Fitting a minibinder to a TonB C-terminal domain

The surface this binder covered was a long helix and a neighbouring strand, with hydrophobic side chains between them and charged ones around the rim. It belonged to a TonB C-terminal domain-containing protein from Xanthomonadaceae.

Target sequence: MPAAVSTARAAFVAGVLALCGLATPGAGRADDALEARYRMALHQAVQSQWRKPDIAGDVRCRVLVRQLPGGDVVSVEPVLECGFDASARQSLLEAVYRASPLPYAGFERVFERQLVITFTSGAP

Starting binder, 65 residues: SAIDEMIEIFERLRDHPNVKDLEIPYFGGDEELERVYQSTMQLYAEGRIEEAIRRLKAVRARRAQ

Folding the sequences together gives this model.
């Protein structure tokens, strides 16, 4: 059985929602689907690189990631809420750098130079 | 918790659709939450974000039993 049969999941709901002459919410639906796939690809890329250390408590760390077109990571900073200690912070920064280049091909319309990634300490 | 963070991320997506902060949850080692994240992101892509949030809350309730 082929392992790469995911094209059927890429079906867009291409509605005729462009009837309204004001704000075109129908146009945003196609971008929403692409943005969702971009978020999932980013999640997968970073998750595959991070070996979560033991982290006490139910804490989170938000990091600002700056990247170039093409997905090359330029900087990773814990600039928002970060409850991780210094060694845990270092481990997630290294994981994001190792995930570079981040997914880019096919995501150009939803690409962002700046991303906020939220890491959590918890098992469920 | 990781499920609480996931719910908060989806609630921010619902409440602030024009903000482009791409919050990506990470929950290493929890295969159910991986599947739930993928399925709820698919619901979001279909314009069904309230259903995605309801599903996440149902998962949280089951785990609390």
């Amino acid at each position: 059985m082929p392992a790469a049969v995911s094209t059927a999941r890429a079906a867009f709901v291409a509605g005729v929602l462009a009837l309204c002459g004001l704000a075109t919410p129908g146009a945003g639906r196609a971008d929403d689907a692409l943005e969702a796939r971009y978020r999932m690809a980013l999640h997968q890329a970073v998750q595959s690189q991070w070996r979560k250390p033991d982290i006490a408590g139910d804490v989170r760390c938000r990091v600002l990631v700056r990247q170039l077109p093409g997905g090359d990571v330029v900087s990773v900073e814990p600039v928002l809420e970060c409850g991780f200690d210094a060694s845990a912070r270092q481990s997630l920064l290294e994981a994001v750098y190792r995930a570079s280049p981040l997914p880019y091909a096919g995501f150009e319309r939803v690409f962002e130079r700046q991303l906020v990634i939220t890491f959590t300490s918890g098992a469920p | 918790s990781a499920i609480d963070e996931m719910i908060e991320i989806f609630e921010r997506l619902r409440d602030h659709p024009n903000v482009k902060d791409l919050e990506i949850p990470y929950f290493g080692g929890d295969e159910e939450l991986e599947r739930v994240y993928q399925s709820t992101m698919q619901l979001y892509a279909e314009g069904r974000i309230e259903e995605a949030i309801r599903r996440l809350k149902a998962v949280r309730a089951r785990r609390a039993q």

The binder laid a short strand and its flanking loops, residues 21 to 27, between the target's helix (around Arg39 and His43) and strand (Val116 to Thr120). Its second helix rested on the target's helix, and its first reached the target's Arg60. Every structure here was generated by a model, and every effect on binding was predicted from those structures, not measured. Each mutant was made from the best binder so far, the working design.

The first mutant had phenylalanine in place of Glu23, isoleucine in place of Leu33, lysine in place of Glu34 and phenylalanine in place of Tyr37. On the target, Glu23 had hydrogen-bonded with Arg39, Glu34 with His43 and Gln47, and Tyr37 had leaned on Met40 and His43. Leu33 had no regular partner. Against the starting design, this mutant likely lost on binding by a wide margin. It could not be placed reliably on the target, and no single change could be blamed.

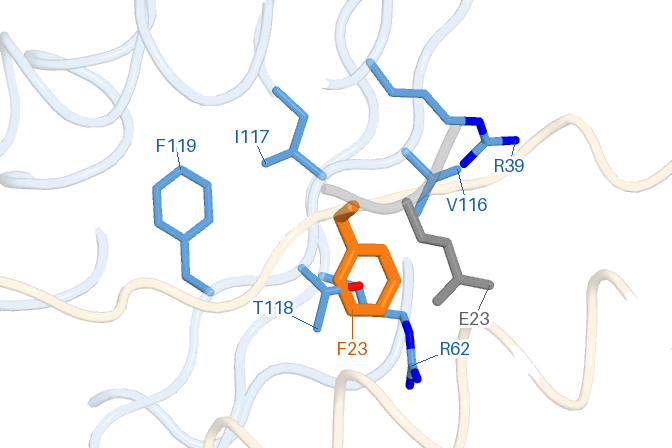
Phenylalanine (orange) in place of Glu23 (gray), overlaid on the earlier pose near the target's Arg39 and Thr118 (blue). These views use one predicted model apiece and draw its polar contacts as dashes; the discussion ignores those that don't recur across predictions.

Next came glutamate in place of Asp21, a loop residue lying against the target's Val116, and glycine in place of Ala45, which met the target's Ala33 from the second helix. The target was predicted to find this a looser partner. No dependable model of the complex emerged to explain why.

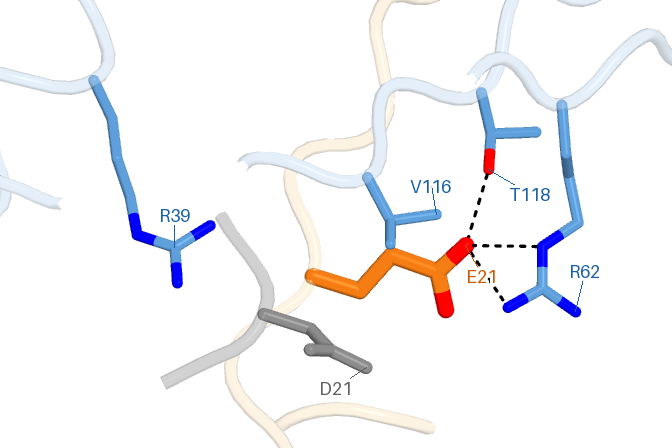
Glutamate in place of Asp21, near the target's Arg39, Arg62 and Val116.

Another mutant had phenylalanine in place of Ile9, a first-helix residue with no lasting contact, and leucine in place of Tyr26, whose ring lay against the target's Gln47, Trp50, Lys52 and Phe119. The prediction was a gain in affinity, and this became the working design. Leu26 nestled among the target's His43, Val46, Ile117 and Phe119 and paired its backbone with Thr118 and Thr120, while Phe9 only grazed the target's Arg39. Leucine probably fitted this hydrophobic hollow in a way that let the backbones meet, though neither change was tested alone.

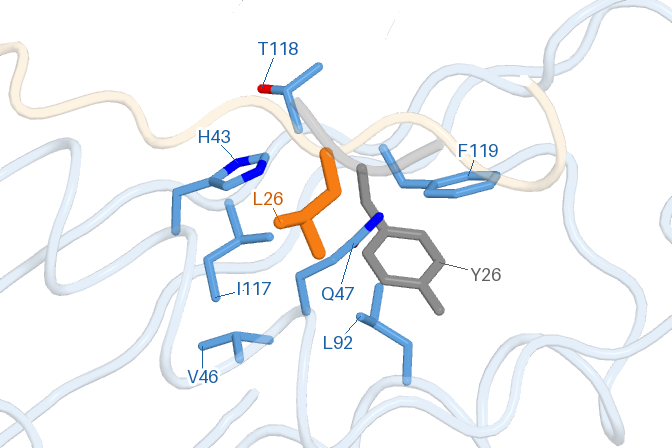
Leucine in place of Tyr26, with the target's His43, Val46, Ile117 and Phe119.

Glutamine in place of Ser1 came with valine in place of Glu5. Ser1 had brushed the target's Asp58, and Glu5, in the first helix, had formed a salt bridge with its Arg60. The computed effect was to reduce binding. Gln1 made a backbone hydrogen bond with the target's Asp58, and Val5 rested on its Thr120. The binder's Glu8 took over the bridge to Arg60, so the contacts offered no clear cause.

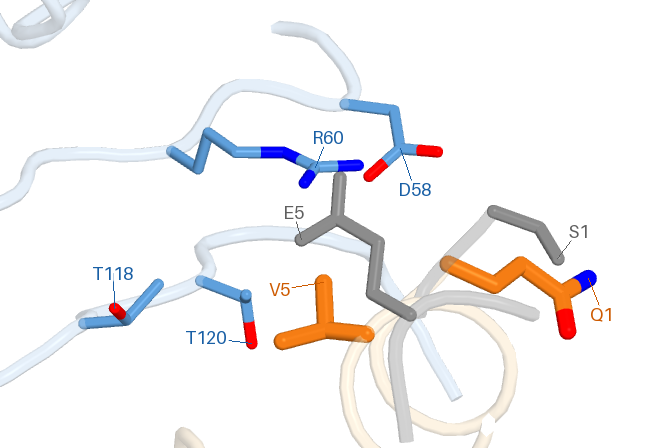
Valine in place of Glu5 and glutamine in place of Ser1, near the target's Asp58, Arg60 and Thr120.

The next mutant carried arginine in place of Asn18, leucine in place of Phe27, tryptophan in place of Glu34 and isoleucine in place of Met41. Asn18 had no regular partner. On the target, Phe27 had skimmed Gln47 and Thr120, Glu34 had hydrogen-bonded to His43, and Met41 had covered Ala36, Arg39 and Met40. On this prediction, binding would be much weaker. No trustworthy arrangement was found, but disturbing two residues facing the target's helix may have contributed.

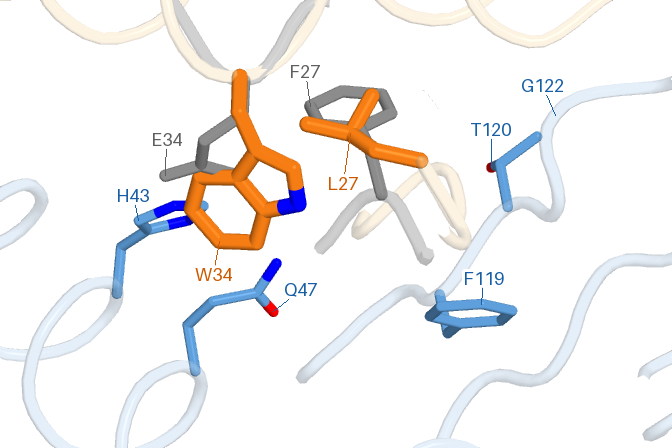
Tryptophan in place of Glu34 and leucine in place of Phe27, overlaid on the earlier pose near the target's His43, Gln47 and Thr120.

Glycine in place of Ala45 was then tried alone, where the alanine lightly touched the target's Ala33 and Ala36. In the model it looked like a better binder, and it was carried forward. Gly45 made glancing contact with the target's Arg29, Asp32, Ala33 and Ala36, and the binder's Gln38 reached the target's Met40, although some other packing was lost. Removing the methyl group may have let the second helix settle differently. The same change had appeared in a losing mutant, so its value apparently depended on the surrounding sequence.

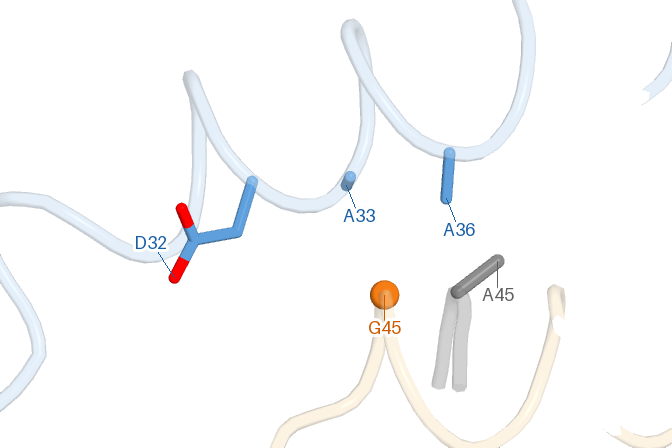
Glycine in place of Ala45, beside the target's Asp32, Ala33 and Ala36.

Valine in place of Ile24 was paired with aspartate in place of Tyr44. Ile24, in the binder's strand, had pressed against the target's Arg39, Leu42 and His43 while pairing its backbone with Val116 and Thr118. Tyr44 had grazed the target's Asp32 and Ala36. Against the working design, the pair likely lost heavily on binding. The model gave no reliable placement, but valine may have been too short to fill isoleucine's space, and aspartate may have been repelled by the target's Asp32.

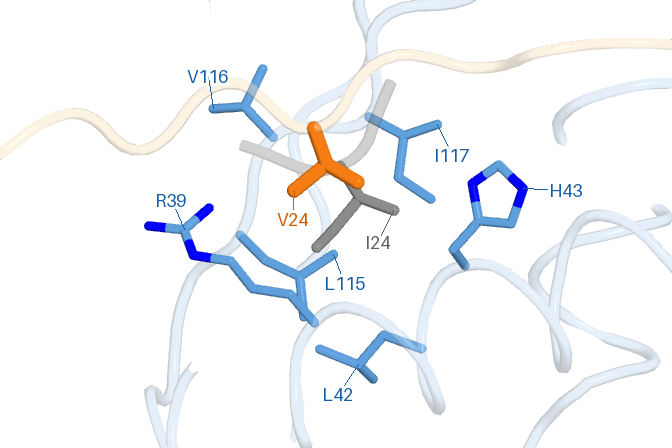
Valine in place of Ile24, overlaid on the earlier pose with the target's Arg39, Leu42 and His43.

Then came glutamate in place of Asp21, phenylalanine in place of Gln38, glutamine in place of Glu46 and asparagine in place of Arg63. Only Gln38 had held a steady contact, with the target's Met40. The target was expected to find this a tighter partner, and all four changes entered the working design. Phe38 spread across the target's Met40, His43 and Gln44, and Glu21 made a backbone hydrogen bond with its Arg39. The binder's Gly28 and Gly29 gained backbone hydrogen bonds to the target's Gln47 as their loop gave up its pairing with Thr120. Gln46 and Asn63 found no partners. A broad ring covering more of the target's helix was a plausible cause, though it was not isolated.

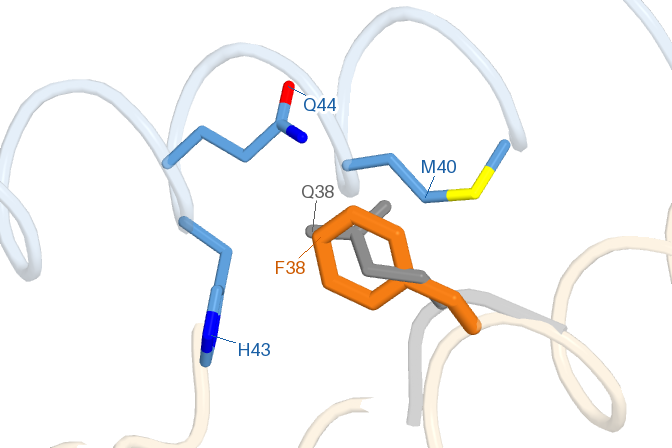
Phenylalanine in place of Gln38, with the target's Met40, His43 and Gln44.

Arginine in place of Glu5 was combined with histidine in place of Phe27. Glu5 had bridged to the target's Arg60, and Phe27 by now lay against its His43. The prediction was a large loss of affinity. Arg5 paired with the target's Asp58 but sat near the positive Arg60. His27 left the target's His43, and the binder's glycines at 28 and 29 let go of Gln47. Charge repulsion, the rearranged loop or both could have been responsible.

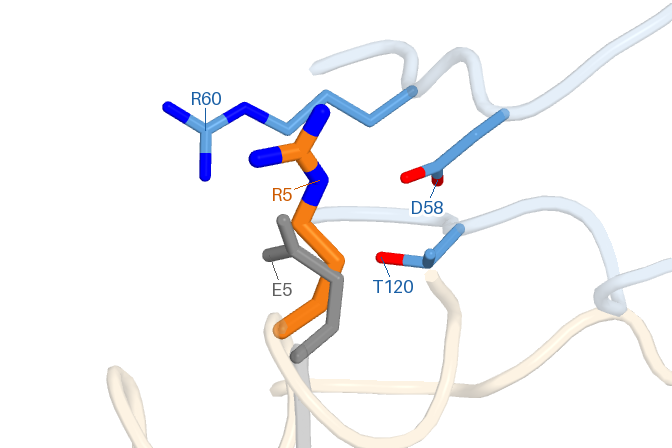
Arginine in place of Glu5, near the target's Asp58, Arg60 and Thr120.

Isoleucine in place of Glu23 altered a strand residue that had hydrogen-bonded to the target's Thr118, rested against it, and made a backbone hydrogen bond with Arg39. The computed effect was to reduce binding sharply, leaving no convincing complex. Isoleucine generally suits strands, so the loss suggested that glutamate's polar contact or negative charge mattered on this arginine-rich surface.

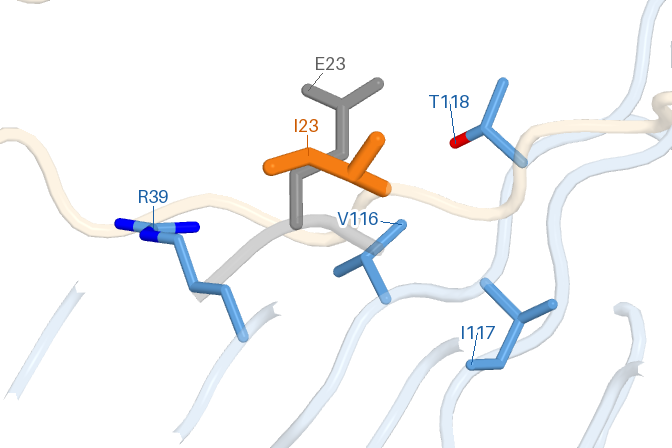
Isoleucine in place of Glu23, overlaid on the earlier pose near the target's Arg39 and Thr118.

Valine in place of Glu5 returned by itself, again replacing the partner of the target's Arg60. On this prediction, binding would be about the same, and the working design stood. Val5 kept the contact with the target's Thr120 without the salt bridge. Exposed charge pairs compete with water, which may be why this one seemed dispensable.

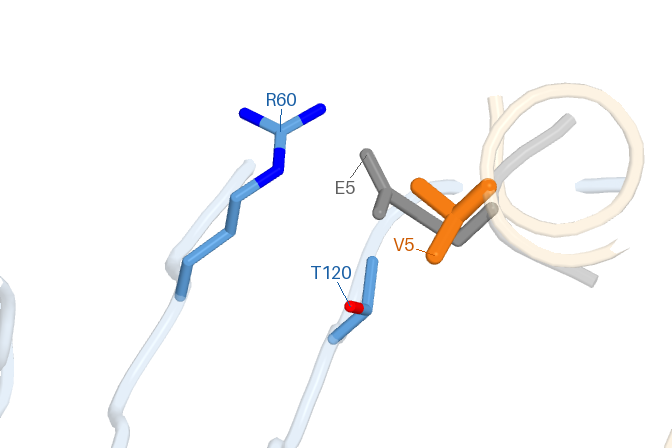
Valine in place of Glu5, beside the target's Arg60 and Thr120.

Glutamine in place of Glu5 put a neutral side chain of similar shape opposite the target's Arg60. In the model it looked like neither a better nor a worse binder, and it was not kept. Gln5 hydrogen-bonded to Arg60 and still touched the target's Thr120, again suggesting that the charge was optional.

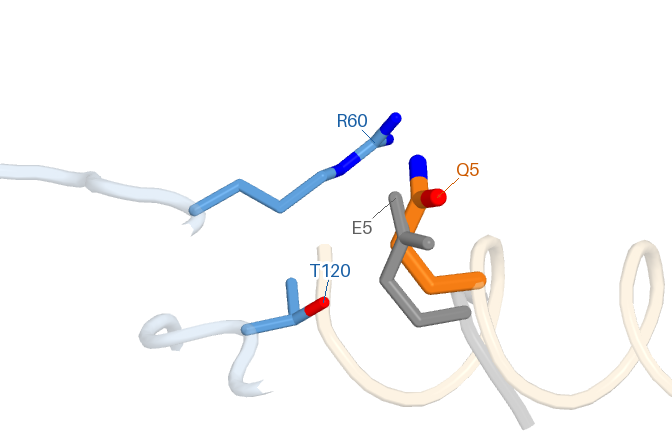
Glutamine in place of Glu5, beside the target's Arg60 and Thr120.

Another mutant had phenylalanine in place of Ile24 and glutamine in place of Phe38. On the target, Ile24 had sat among Arg39, Leu42, His43 and Ile117, and Phe38 had covered Met40, His43 and Gln44. Against the working design, it likely fell far behind on binding. With no dependable structure, the reasons were guesses: a ring too bulky at 24, lost coverage at 38, or both.

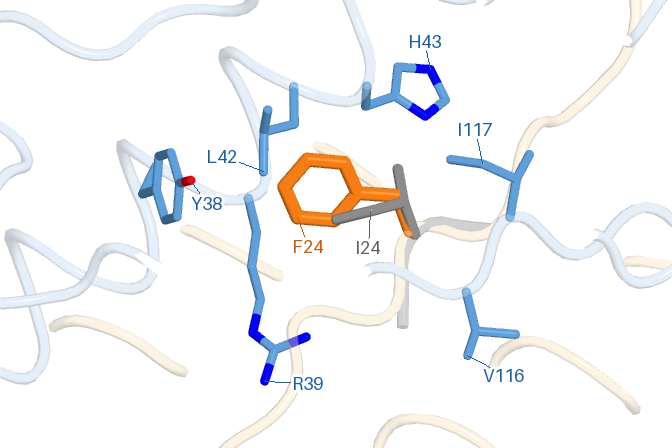
Phenylalanine in place of Ile24, overlaid on the earlier pose with the target's Arg39, Leu42, His43 and Ile117.

Isoleucine in place of Phe27 changed only the loop residue lying on the target's His43. The target was predicted to find this a far looser partner. Ile27 merely brushed His43, the binder's Leu26 lost the target's Trp50, and the glycine hydrogen bonds to the target's Gln47 vanished, as they had with histidine here. The phenyl ring probably helped hold the whole loop in position.

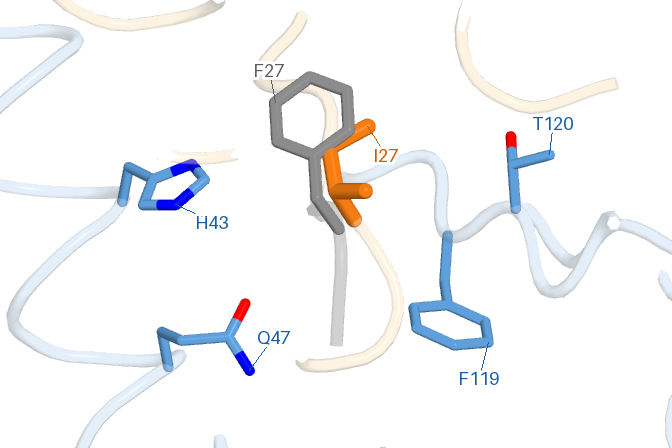
Isoleucine in place of Phe27, near the target's His43, Gln47 and Thr120.

Histidine in place of Pro25 replaced a strand residue whose backbone hydrogen-bonded to the target's His43. The prediction was a loss of affinity. His25 kept that bond and added contact with the target's Thr118, but the binder's Ile24 slipped off His43. Proline's rigidity may have kept its neighbours aligned.

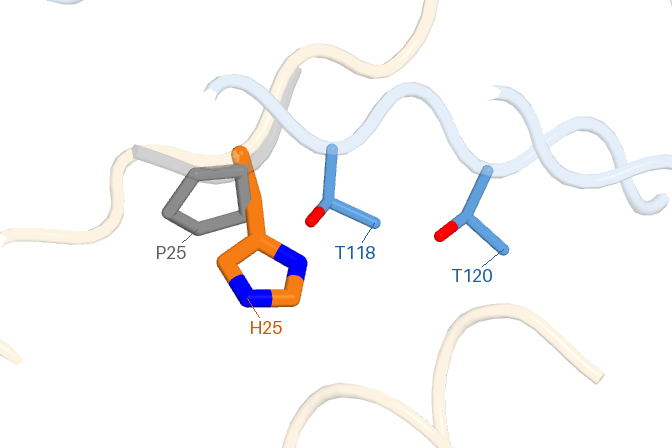
Histidine in place of Pro25, near the target's Thr118 and Thr120.

Aspartate in place of Glu21 came with alanine in place of Pro25. The old residues had made backbone hydrogen bonds with the target's Arg39 and His43, respectively. The computed effect was to reduce binding. Asp21 turned to the target's Gln114 and Val116, and Ala25 kept its bond, but the binder's Ile24 and Phe27 both came off His43. That fitted a shaping role for proline, although the change at 21 could have contributed.

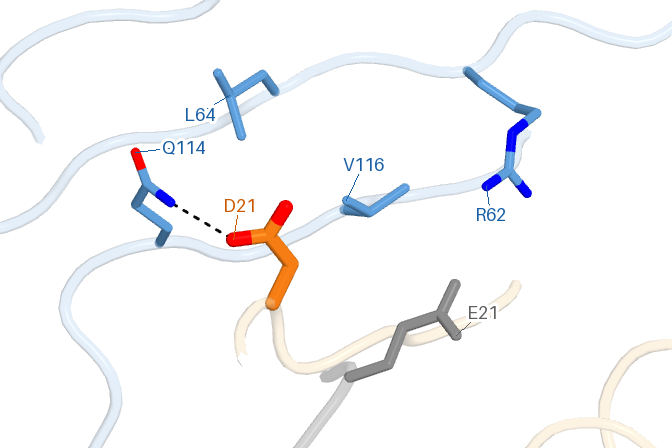
Aspartate in place of Glu21, near the target's Arg62, Gln114 and Val116.

The next mutant had valine in place of Glu21 and arginine in place of each of Glu23, Leu26 and Glu34. The glutamates had hydrogen-bonded with the target's Arg39, Thr118 and His43, and Leu26 had filled the hydrophobic hollow. On this prediction, binding would be much weaker. No reliable complex emerged. Positive charge was probably unwelcome both near the target's arginines and inside the hollow.

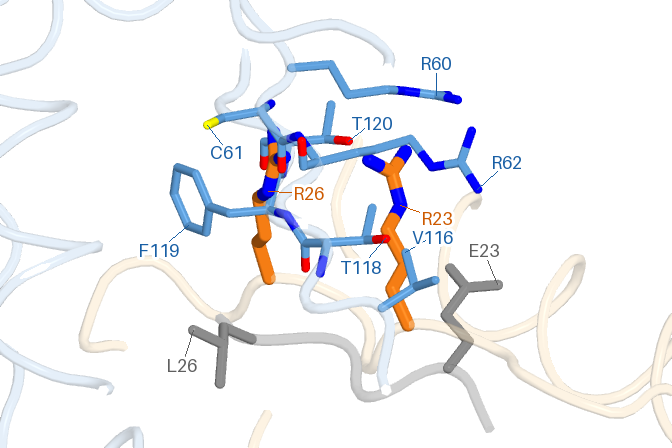
Arginine in place of Leu26 and Glu23, overlaid on the earlier pose near the target's Arg60, Arg62, Thr118 and Phe119.

Arginine in place of Glu21, histidine in place of Glu23, phenylalanine in place of Leu26 and serine in place of Asp30 were tried together. The glutamates had engaged the target's Arg39 and Thr118, Leu26 had occupied the hollow, and Asp30 had no regular partner. In the model this looked like a much worse binder, with no settled position. Losing Glu23 had been costly before, and a ring at 26 may have fitted poorly, but the effects could not be separated.

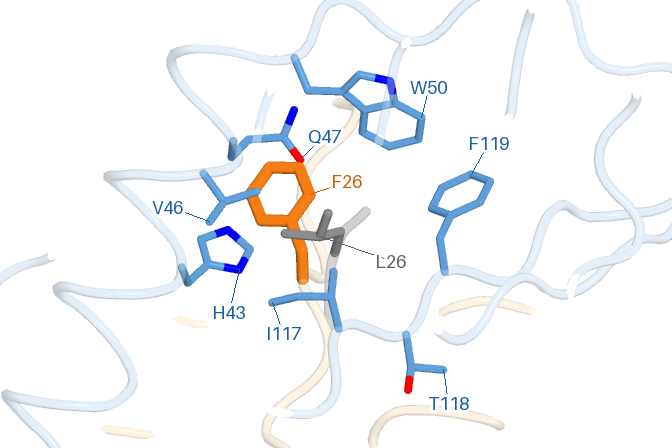
Phenylalanine in place of Leu26, overlaid on the earlier pose with the target's Val46, Trp50, Ile117 and Phe119.

The best design overall was the working design carrying Phe9, Glu21, Leu26, Phe38, Gly45, Gln46 and Asn63. It was predicted to bind far better than the starting design, and its interface was modelled with confidence.

Final sequence: SAIDEMIEFFERLRDHPNVKELEIPLFGGDEELERVYFSTMQLYGQGRIEEAIRRLKAVRARNAQ

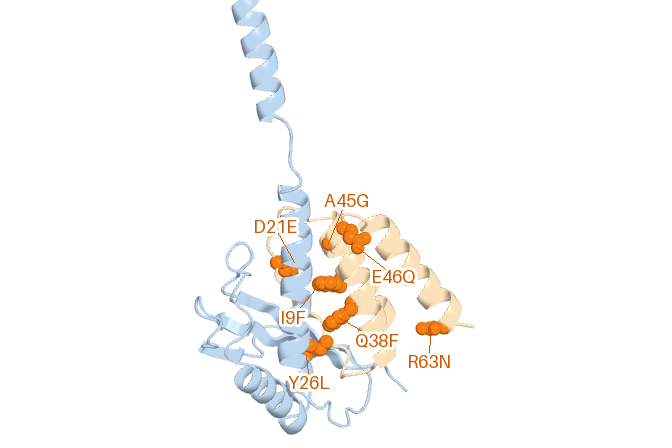
The final complex, with the target pale blue, the binder pale orange and the side chains that differ from the start as orange spheres.

The predictions favored a binder that paired its short strand with the target's Val116 and Thr118 and filled the space beside the target's helix with medium-sized aliphatic side chains: Leu22, Ile24 and Leu26. Around them, they favored glutamate at 23, a rigid proline at 25 and phenylalanine at 27. On the binder's second helix, the preferred arrangement had Glu34 hydrogen-bonding to the target's His43, Phe38 and Met41 covering the target's Met40, and a tiny residue at 45. Binder position 5 accepted glutamate, glutamine or valine about equally.

The clearest things to avoid, from single changes, were isoleucine at 23 or 27 and histidine at 25. Less directly, the combined mutants argued against resizing Ile24, putting a ring or a charge at 26, and bringing positive side chains toward the target's arginines.